# Fitting a minibinder to an IS481 family transposase

A tryptophan sits at the center of this site, with hydrophobic strand residues on one side and many arginines and lysines around it. It belongs to the target, an IS481 family transposase from Actinomycetes, of which the sequence here may be a single domain. All structures and binding effects described below come from computation, not from experiments.

Target sequence: MGLEVDRTVNRDGKISLGQQVILAAEILAGRRVGVRIDSATLAFFDPDTRQLLRTRPNPLTPQQIIGLRGARPAGPPPQPSTDPVRVQRRASNSGVVMVAWQKVALGRVHAGKTVTITVSDTELVIECDDGLRTIRRTNDHPVTRIKAHRPRKPRRAEQEGTMLR

Starting binder: QSAFERWLERARGLFGNFEGLARAAAEFERRLREHPIESPQERYEALVFVEDMLDELEDFDFDDEAERLFDRIMDARRRIQ

This is the structural model for those sequences.
């Protein structure tokens, strides 16, 4: 049996849950979310639709869970969006793509080629030159970003403003 | 906010391009080697950072270098869990 709470995600993408600060996701900043708390997993969902938005590991102890402000008995598990997400990925020189935290080997004939991948909650459908391939997903990580082309080298401003200590 | 959490925030500042992500992953490995995880909260923060690196990596074309980086990140994830 699990619990749910509602929280507002701050501008850094974080919530307060128990006595811990939890990173939900930067893209969720400013949103009101439901949080379903299971033994191993926190599920962040839209409180109106119950659409799954993100999962995270659960760092809370049982004592922290007992004391959660605003907790209610958990409802049904939130489900990912039913609308598939289409993304494009360029295959490596070995013919491999990565999507949804998962490598898929397409074969060296597809090396360097860009393929369209339709991501659903359970499957990846990959449009190759030689036909469609359907691959089962190995995780439930929601894919919510449209791929953007990123430069291989850091921008000048980012290099000048970033230091690790 | 803990020293590890502050460190992770600075490391996220390297995101935005592939070279910065690769540096962040290398520095993360070094940090964990030098300062092993000592608490469940630190383990949580490390796992979330790994997830964020995977999300960031997904935005780049997946060449051989990116594939090696992916494998490096997933290996770190396995060691943390």

The binder has 81 residues and four helices. Helix 3 and the loop after it provide much of the interface, and helices 3 and 4 both meet the tryptophan, target W101. Edits always refer to binder residues. Each mutant is made from the best design so far and compared with it.

## L47A + E58I + F62I

What happens when L47A and E58I in helix 3 join F62I in the following loop?

Prediction: The combination is computed to be unfavorable. Alanine at 47 only grazes target P57. Isoleucine at 58 gains contact with target W101 but cannot keep the glutamate's salt bridge to target R89. Binder I62 still meets target V96, V97 and M98, yet loses K103 and the backbone hydrogen bond to S92. Any of these losses could contribute, and the edits are dropped.

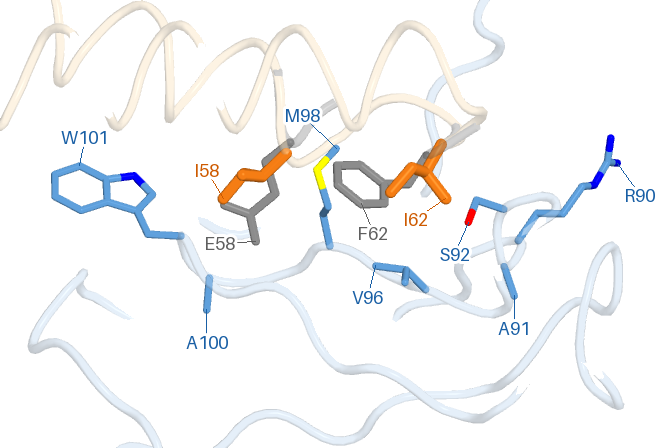
F62I and E58I near target S92, V96, M98 and W101, with old side chains gray, new ones orange and target residues blue. Only one of the repeated predictions is pictured each time, with dashes for its possible hydrogen bonds; the text goes by what most predictions agree on, which may be fewer bonds.

## D71K

How does the charge reversal D71K in helix 4 fare?

Prediction: It is predicted to weaken binding severely, and is discarded. Binder D71 forms a salt bridge with target K103, whereas the mutant has no reliably modelled binding position. Placing one positive charge beside another probably turns attraction into repulsion.

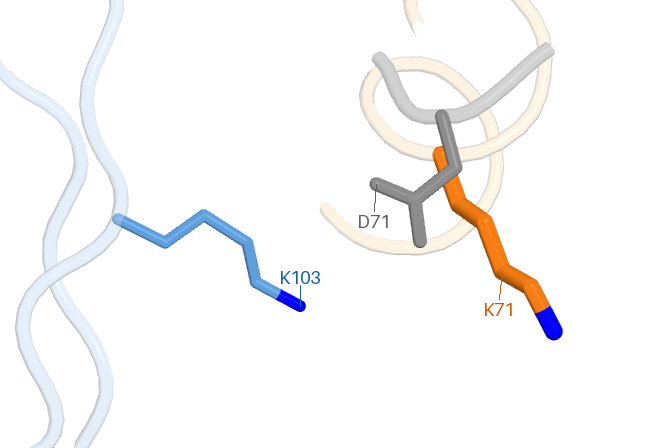
D71K with target K103.

## E19L + E67D + F70L

What follows from E19L in helix 2 together with E67D and F70L in helix 4?

Prediction: Predicted binding is reduced. Binder residue 19 leaves target P154. The shorter acid at 67 keeps its salt bridge to target K103 but no longer reaches S92 or V96. Leucine at 70 retains target M98 and K103 while losing W101. The costs cannot be separated, and the starting design stays.

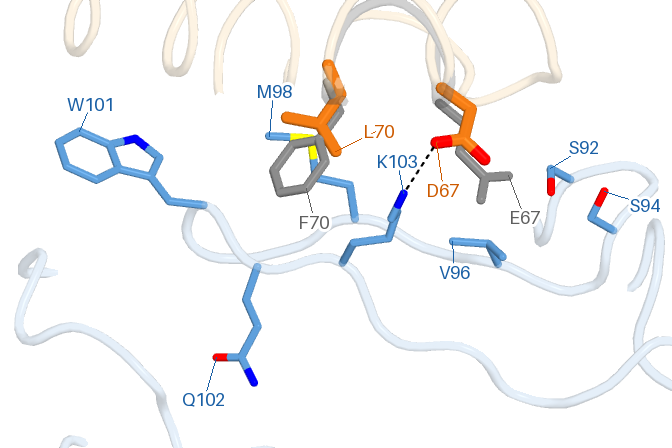
E67D and F70L near target S92, V96, M98, W101 and K103.

## A11G + Q41L + L54G

What is the effect of A11G in helix 1 with Q41L and L54G in helix 3?

Prediction: Together they are predicted to strengthen binding, and all are carried forward. Leucine at 41 rests against target Q20, as the glutamine did. Nearby, binder P40 gains target P59, and binder Y44 adds target L23 and R56. The glycines give up a faint touch on target L164 from position 11 and most of the contact with W101 from position 54. Closer seating of the start of helix 3 may explain the gain, but no single edit can be credited.

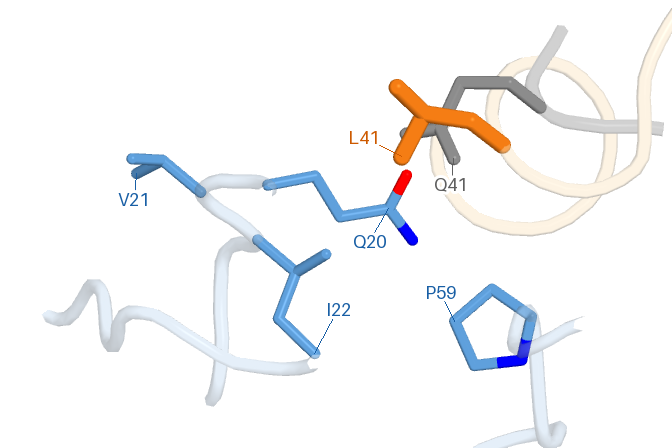
Q41L with target Q20, V21, I22 and P59.

## E5Y + N17S + F18R

How does the binder respond to E5Y in helix 1, N17S in the next loop and F18R in helix 2?

Prediction: This mutant is predicted to be deleterious. It docks differently, without the salt bridge from binder E5 to target K14. Tyrosine at 5 brushes target R152, serine at 17 brushes target L23, and residue 18 exchanges packing against target R152 for a salt bridge to E26. The rearrangement obscures each edit's role, and none is kept.

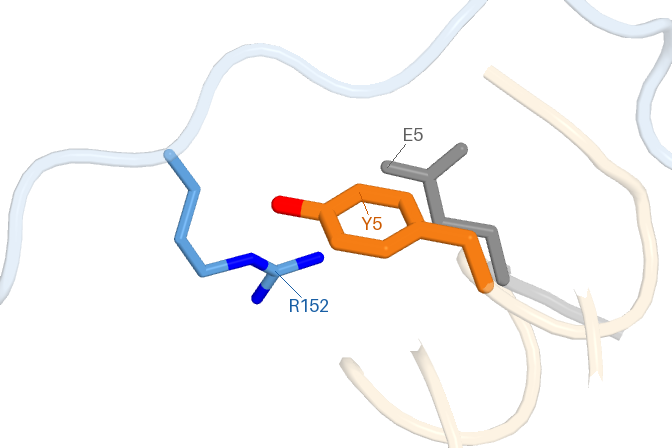
E5Y near target R152, with the old binder laid onto the new pose.

## P40N

Does P40N, at the start of helix 3, make a difference?

Prediction: Predicted binding is essentially unchanged. Asparagine lies against target P59 just as proline does, so this contact seems not to require the ring. Proline stays.

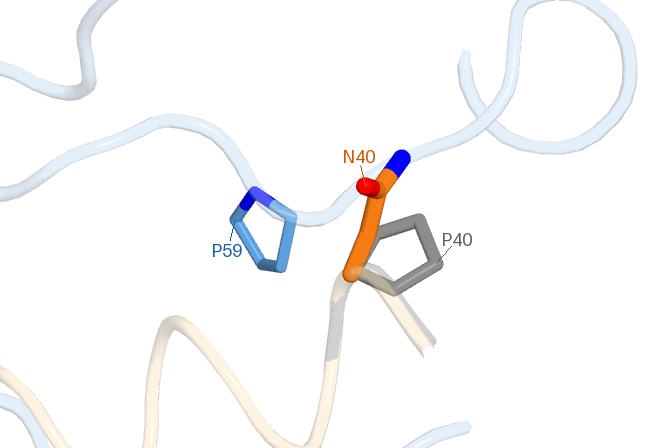
P40N with target P59.

## N17D

What does N17D do in the loop after helix 1?

Prediction: The edit is predicted to be neutral and is not retained. Neither side chain holds a lasting contact with the target, so the added charge apparently finds no partner. Elsewhere, binder D64 gains a hydrogen bond to target S94, with no evident benefit.

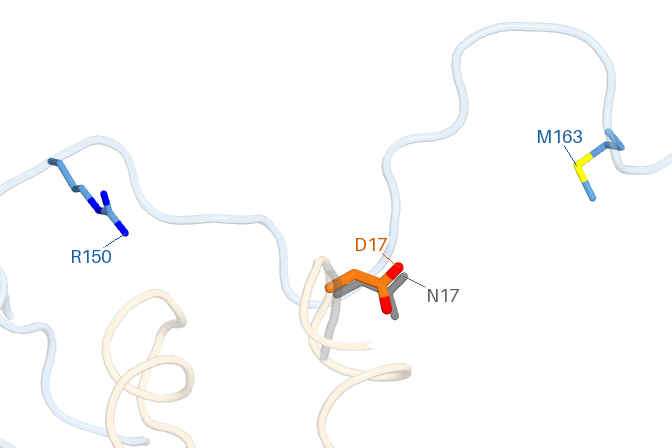
N17D with target R150 and M163.

## F62L

How does F62L perform in the loop between helices 3 and 4?

Prediction: It is computed to be unfavorable, so phenylalanine stays. Leucine still meets target V96, V97 and M98, but loses K103 and the backbone hydrogen bond to S92, as isoleucine did earlier. The broad aromatic ring probably fills this patch better and helps position the loop against the target strand.

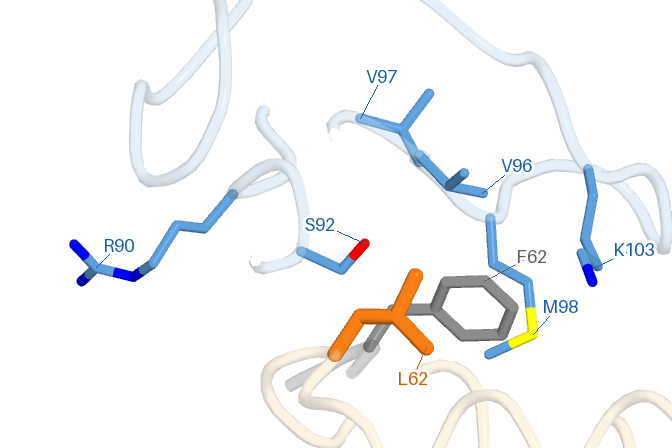
F62L with target S92, V96, V97, M98 and K103.

## F70L

What does F70L do by itself in helix 4?

Prediction: Predicted binding is about the same. Leucine keeps target M98 and K103 but loses W101. Binder I73 picks up contact with that tryptophan, which may compensate. The best design so far keeps F70.

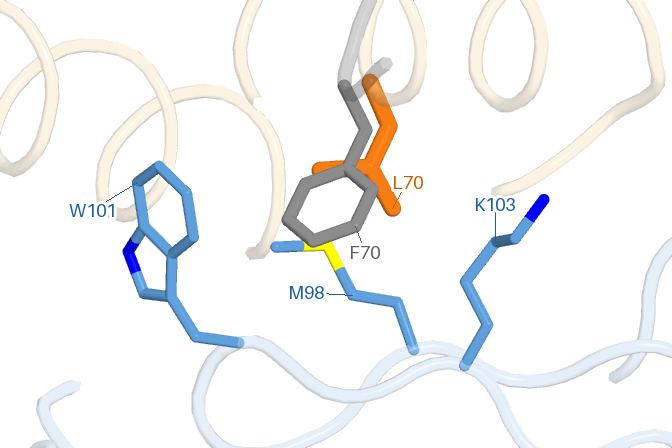
F70L with target M98, W101 and K103.

## D61Y

What comes of D61Y in the loop after helix 3?

Prediction: The change is predicted to be neutral. Binder residue 61 gives up a backbone hydrogen bond with target R150 and lays its new ring against target R90. The exchange appears roughly even, and aspartate stays.

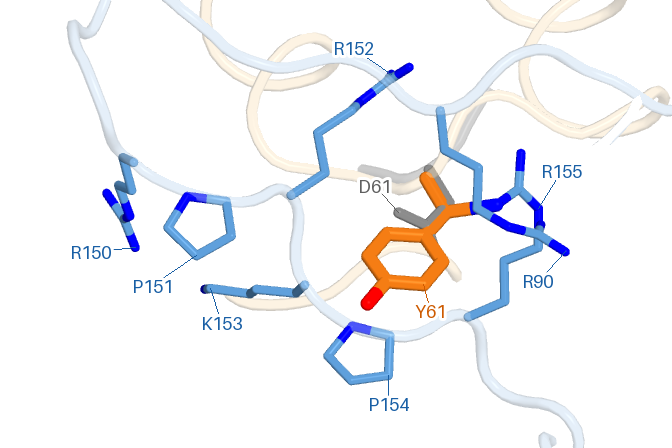
D61Y with target R90 and the stretch from R150 to R155.

## Y44S

How does Y44S in helix 3 affect the design?

Prediction: This edit is predicted to weaken binding and is dropped. Binder Y44 spreads across target I22, L23, R56, P57 and P59 and hydrogen-bonds to the backbone of L23. Serine manages only a glancing contact with P57. It keeps a hydroxyl but presumably lacks the reach and surface to cover this largely hydrophobic patch.

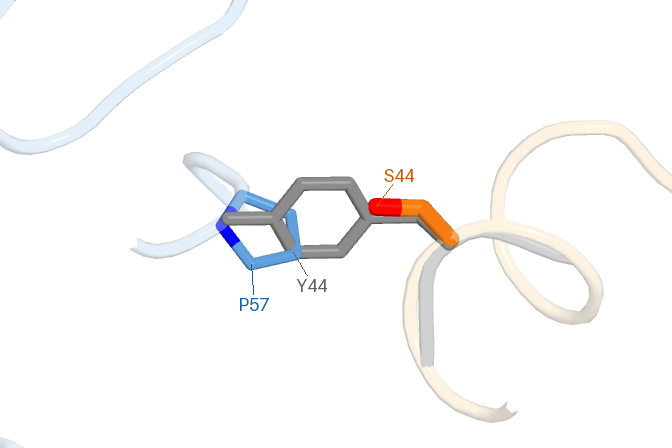
Y44S near target P57, with the old binder laid onto the new pose.

## L41R + E56D + F62D

What results from L41R and E56D in helix 3, combined with F62D in the loop?

Prediction: Predicted binding is greatly reduced, and the edits are rejected. The binder moves on the target. Arginine at 41 hydrogen-bonds to target Q20 and the backbone of V21, while aspartate at 56 preserves the salt bridges to target R145 and R150. Aspartate at 62 loses target S92, V96 and K103 and puts a charge against nonpolar V97 and M98. That mismatch is a plausible cause, given F62L, though it is not isolated here.

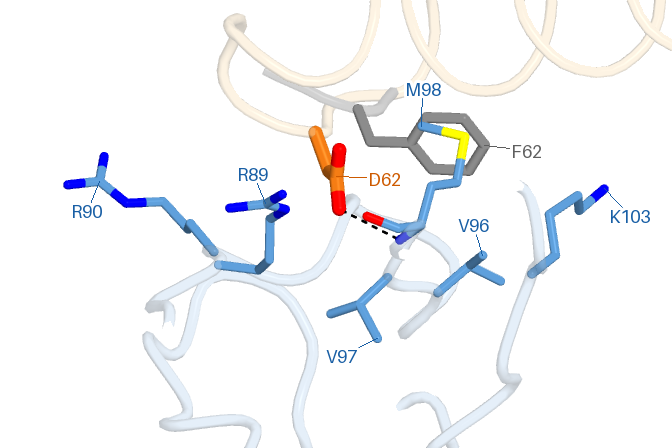
F62D with target V96, V97, M98 and K103.

## I73L

Does I73L, a swap of isomers in helix 4, matter?

Prediction: It is predicted to be beneficial and is carried forward. Isoleucine has no persistent target contact in the best design so far, while leucine lightly touches target W101. Binder V50 also gains contact with W101, although binder E51 and D55 lose theirs. These mixed changes do not clearly explain the gain. Leucine's greater preference for helices may contribute.

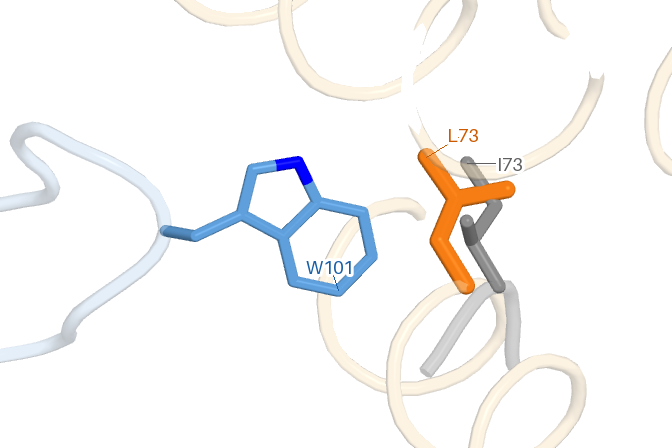
I73L with target W101.

## G54L

What happens when G54L returns the original side chain to helix 3?

Prediction: The edit is computed to be favorable and joins the best design so far. Glycine only skims target M98 and W101, whereas leucine packs against the tryptophan and probably steadies the helix. Farther away, binder F15 and F18 gain backbone hydrogen bonds to target R150 and P151. The earlier gain from A11G + Q41L + L54G may therefore have come despite the glycine at 54, although position 73 has changed since.

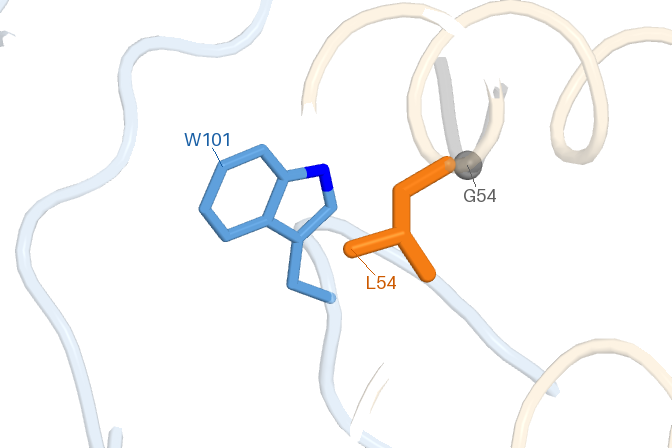
G54L with target W101.

## F70L with L54 and L73

How does F70L fare now that positions 54 and 73 are both leucine?

Prediction: Here it is predicted to be strongly deleterious, so F70 stays. As before, leucine keeps target M98 and K103 and loses W101. This time binder residue 73 gains no contact with the tryptophan, and binder N17 and F18 lose contacts around target P151. The local loss alone cannot explain the contrast with the earlier neutral prediction. The value of the ring seems to depend on its neighbors.

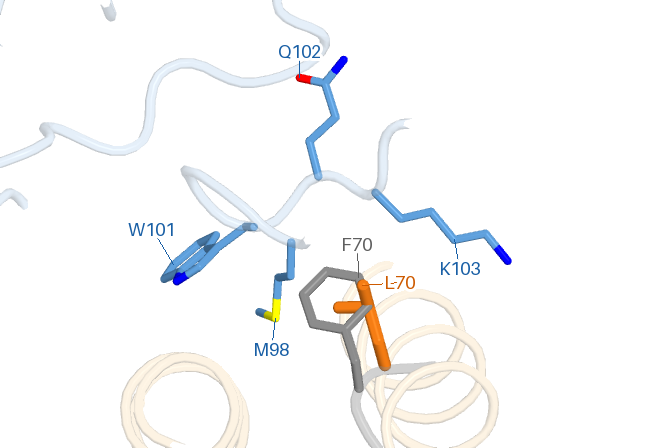
F70L with target M98, W101, Q102 and K103.

## F60W

What does the larger ring of F60W do in the loop after helix 3?

Prediction: Predicted binding is little changed. Tryptophan extends the contact from target R150 to P151 and R152. However, binder F15 loses its backbone hydrogen bond to target R150, and binder N17 leaves target P151 and K153. Gains and losses may cancel, and the edit is not kept.

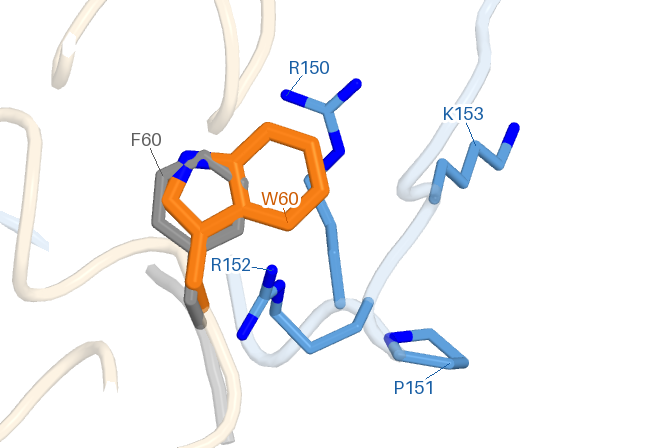
F60W with target R150, P151, R152 and K153.

## P40S

What is the effect of P40S at the start of helix 3?

Prediction: It is predicted to be neutral, and proline remains. Serine replaces light contacts with target P59 and T61 by a hydrogen bond to the backbone of P59, while binder L41 loses target Q20. Like P40N, this suggests a tolerant position.

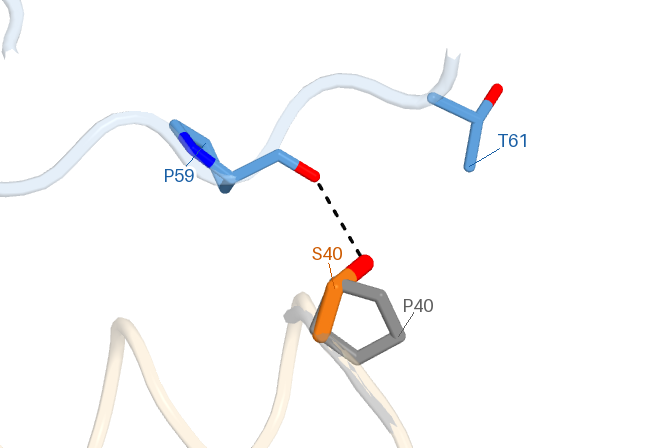
P40S with target P59 and T61.

## The resulting design

The best design overall carries A11G + Q41L + I73L, with position 54 back to leucine. Its predicted binding is much stronger than that of the starting binder, and its interface is modelled with confidence.

Final sequence: QSAFERWLERGRGLFGNFEGLARAAAEFERRLREHPIESPLERYEALVFVEDMLDELEDFDFDDEAERLFDRLMDARRRIQ

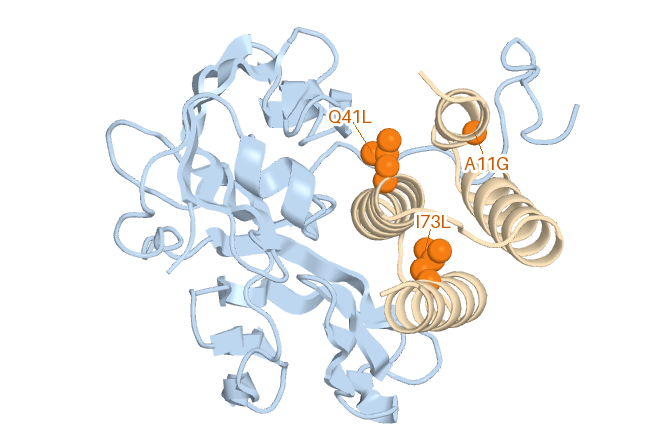
The whole final complex, with the target pale blue, the binder pale orange and side chains that differ from the start as orange spheres.

## What this target wants from a binder

The predictions favor aromatic side chains at three binder positions. Y44 covers the target patch around I22, P57 and P59, and F62 lies across target V96 to M98. F70 meets target M98, W101 and K103, although its importance depends on the surrounding design. Near target W101, leucine is favored over glycine at binder position 54 and over isoleucine at 73. Leucine at 41 is supported only as part of a combination.

Acidic side chains match the target's basic surface in the models. The clearest case is binder D71, paired with target K103. Binder E51, D52 and D55 pair with target R54 or R56, binder E58 with target R89, and binder E56 and D59 with target R150. Binder E5 and E9 reach target K14, but none of these other acids is tested alone.

Binder positions 17, 40, 60 and 61 accept the single edits tried with little predicted change, so an extra contact need not bring a gain. The predictions argue against a positive charge at 71, against shrinking the aromatic side chains at 44 and 62, and against leucine at 70 once L54 and L73 are both present.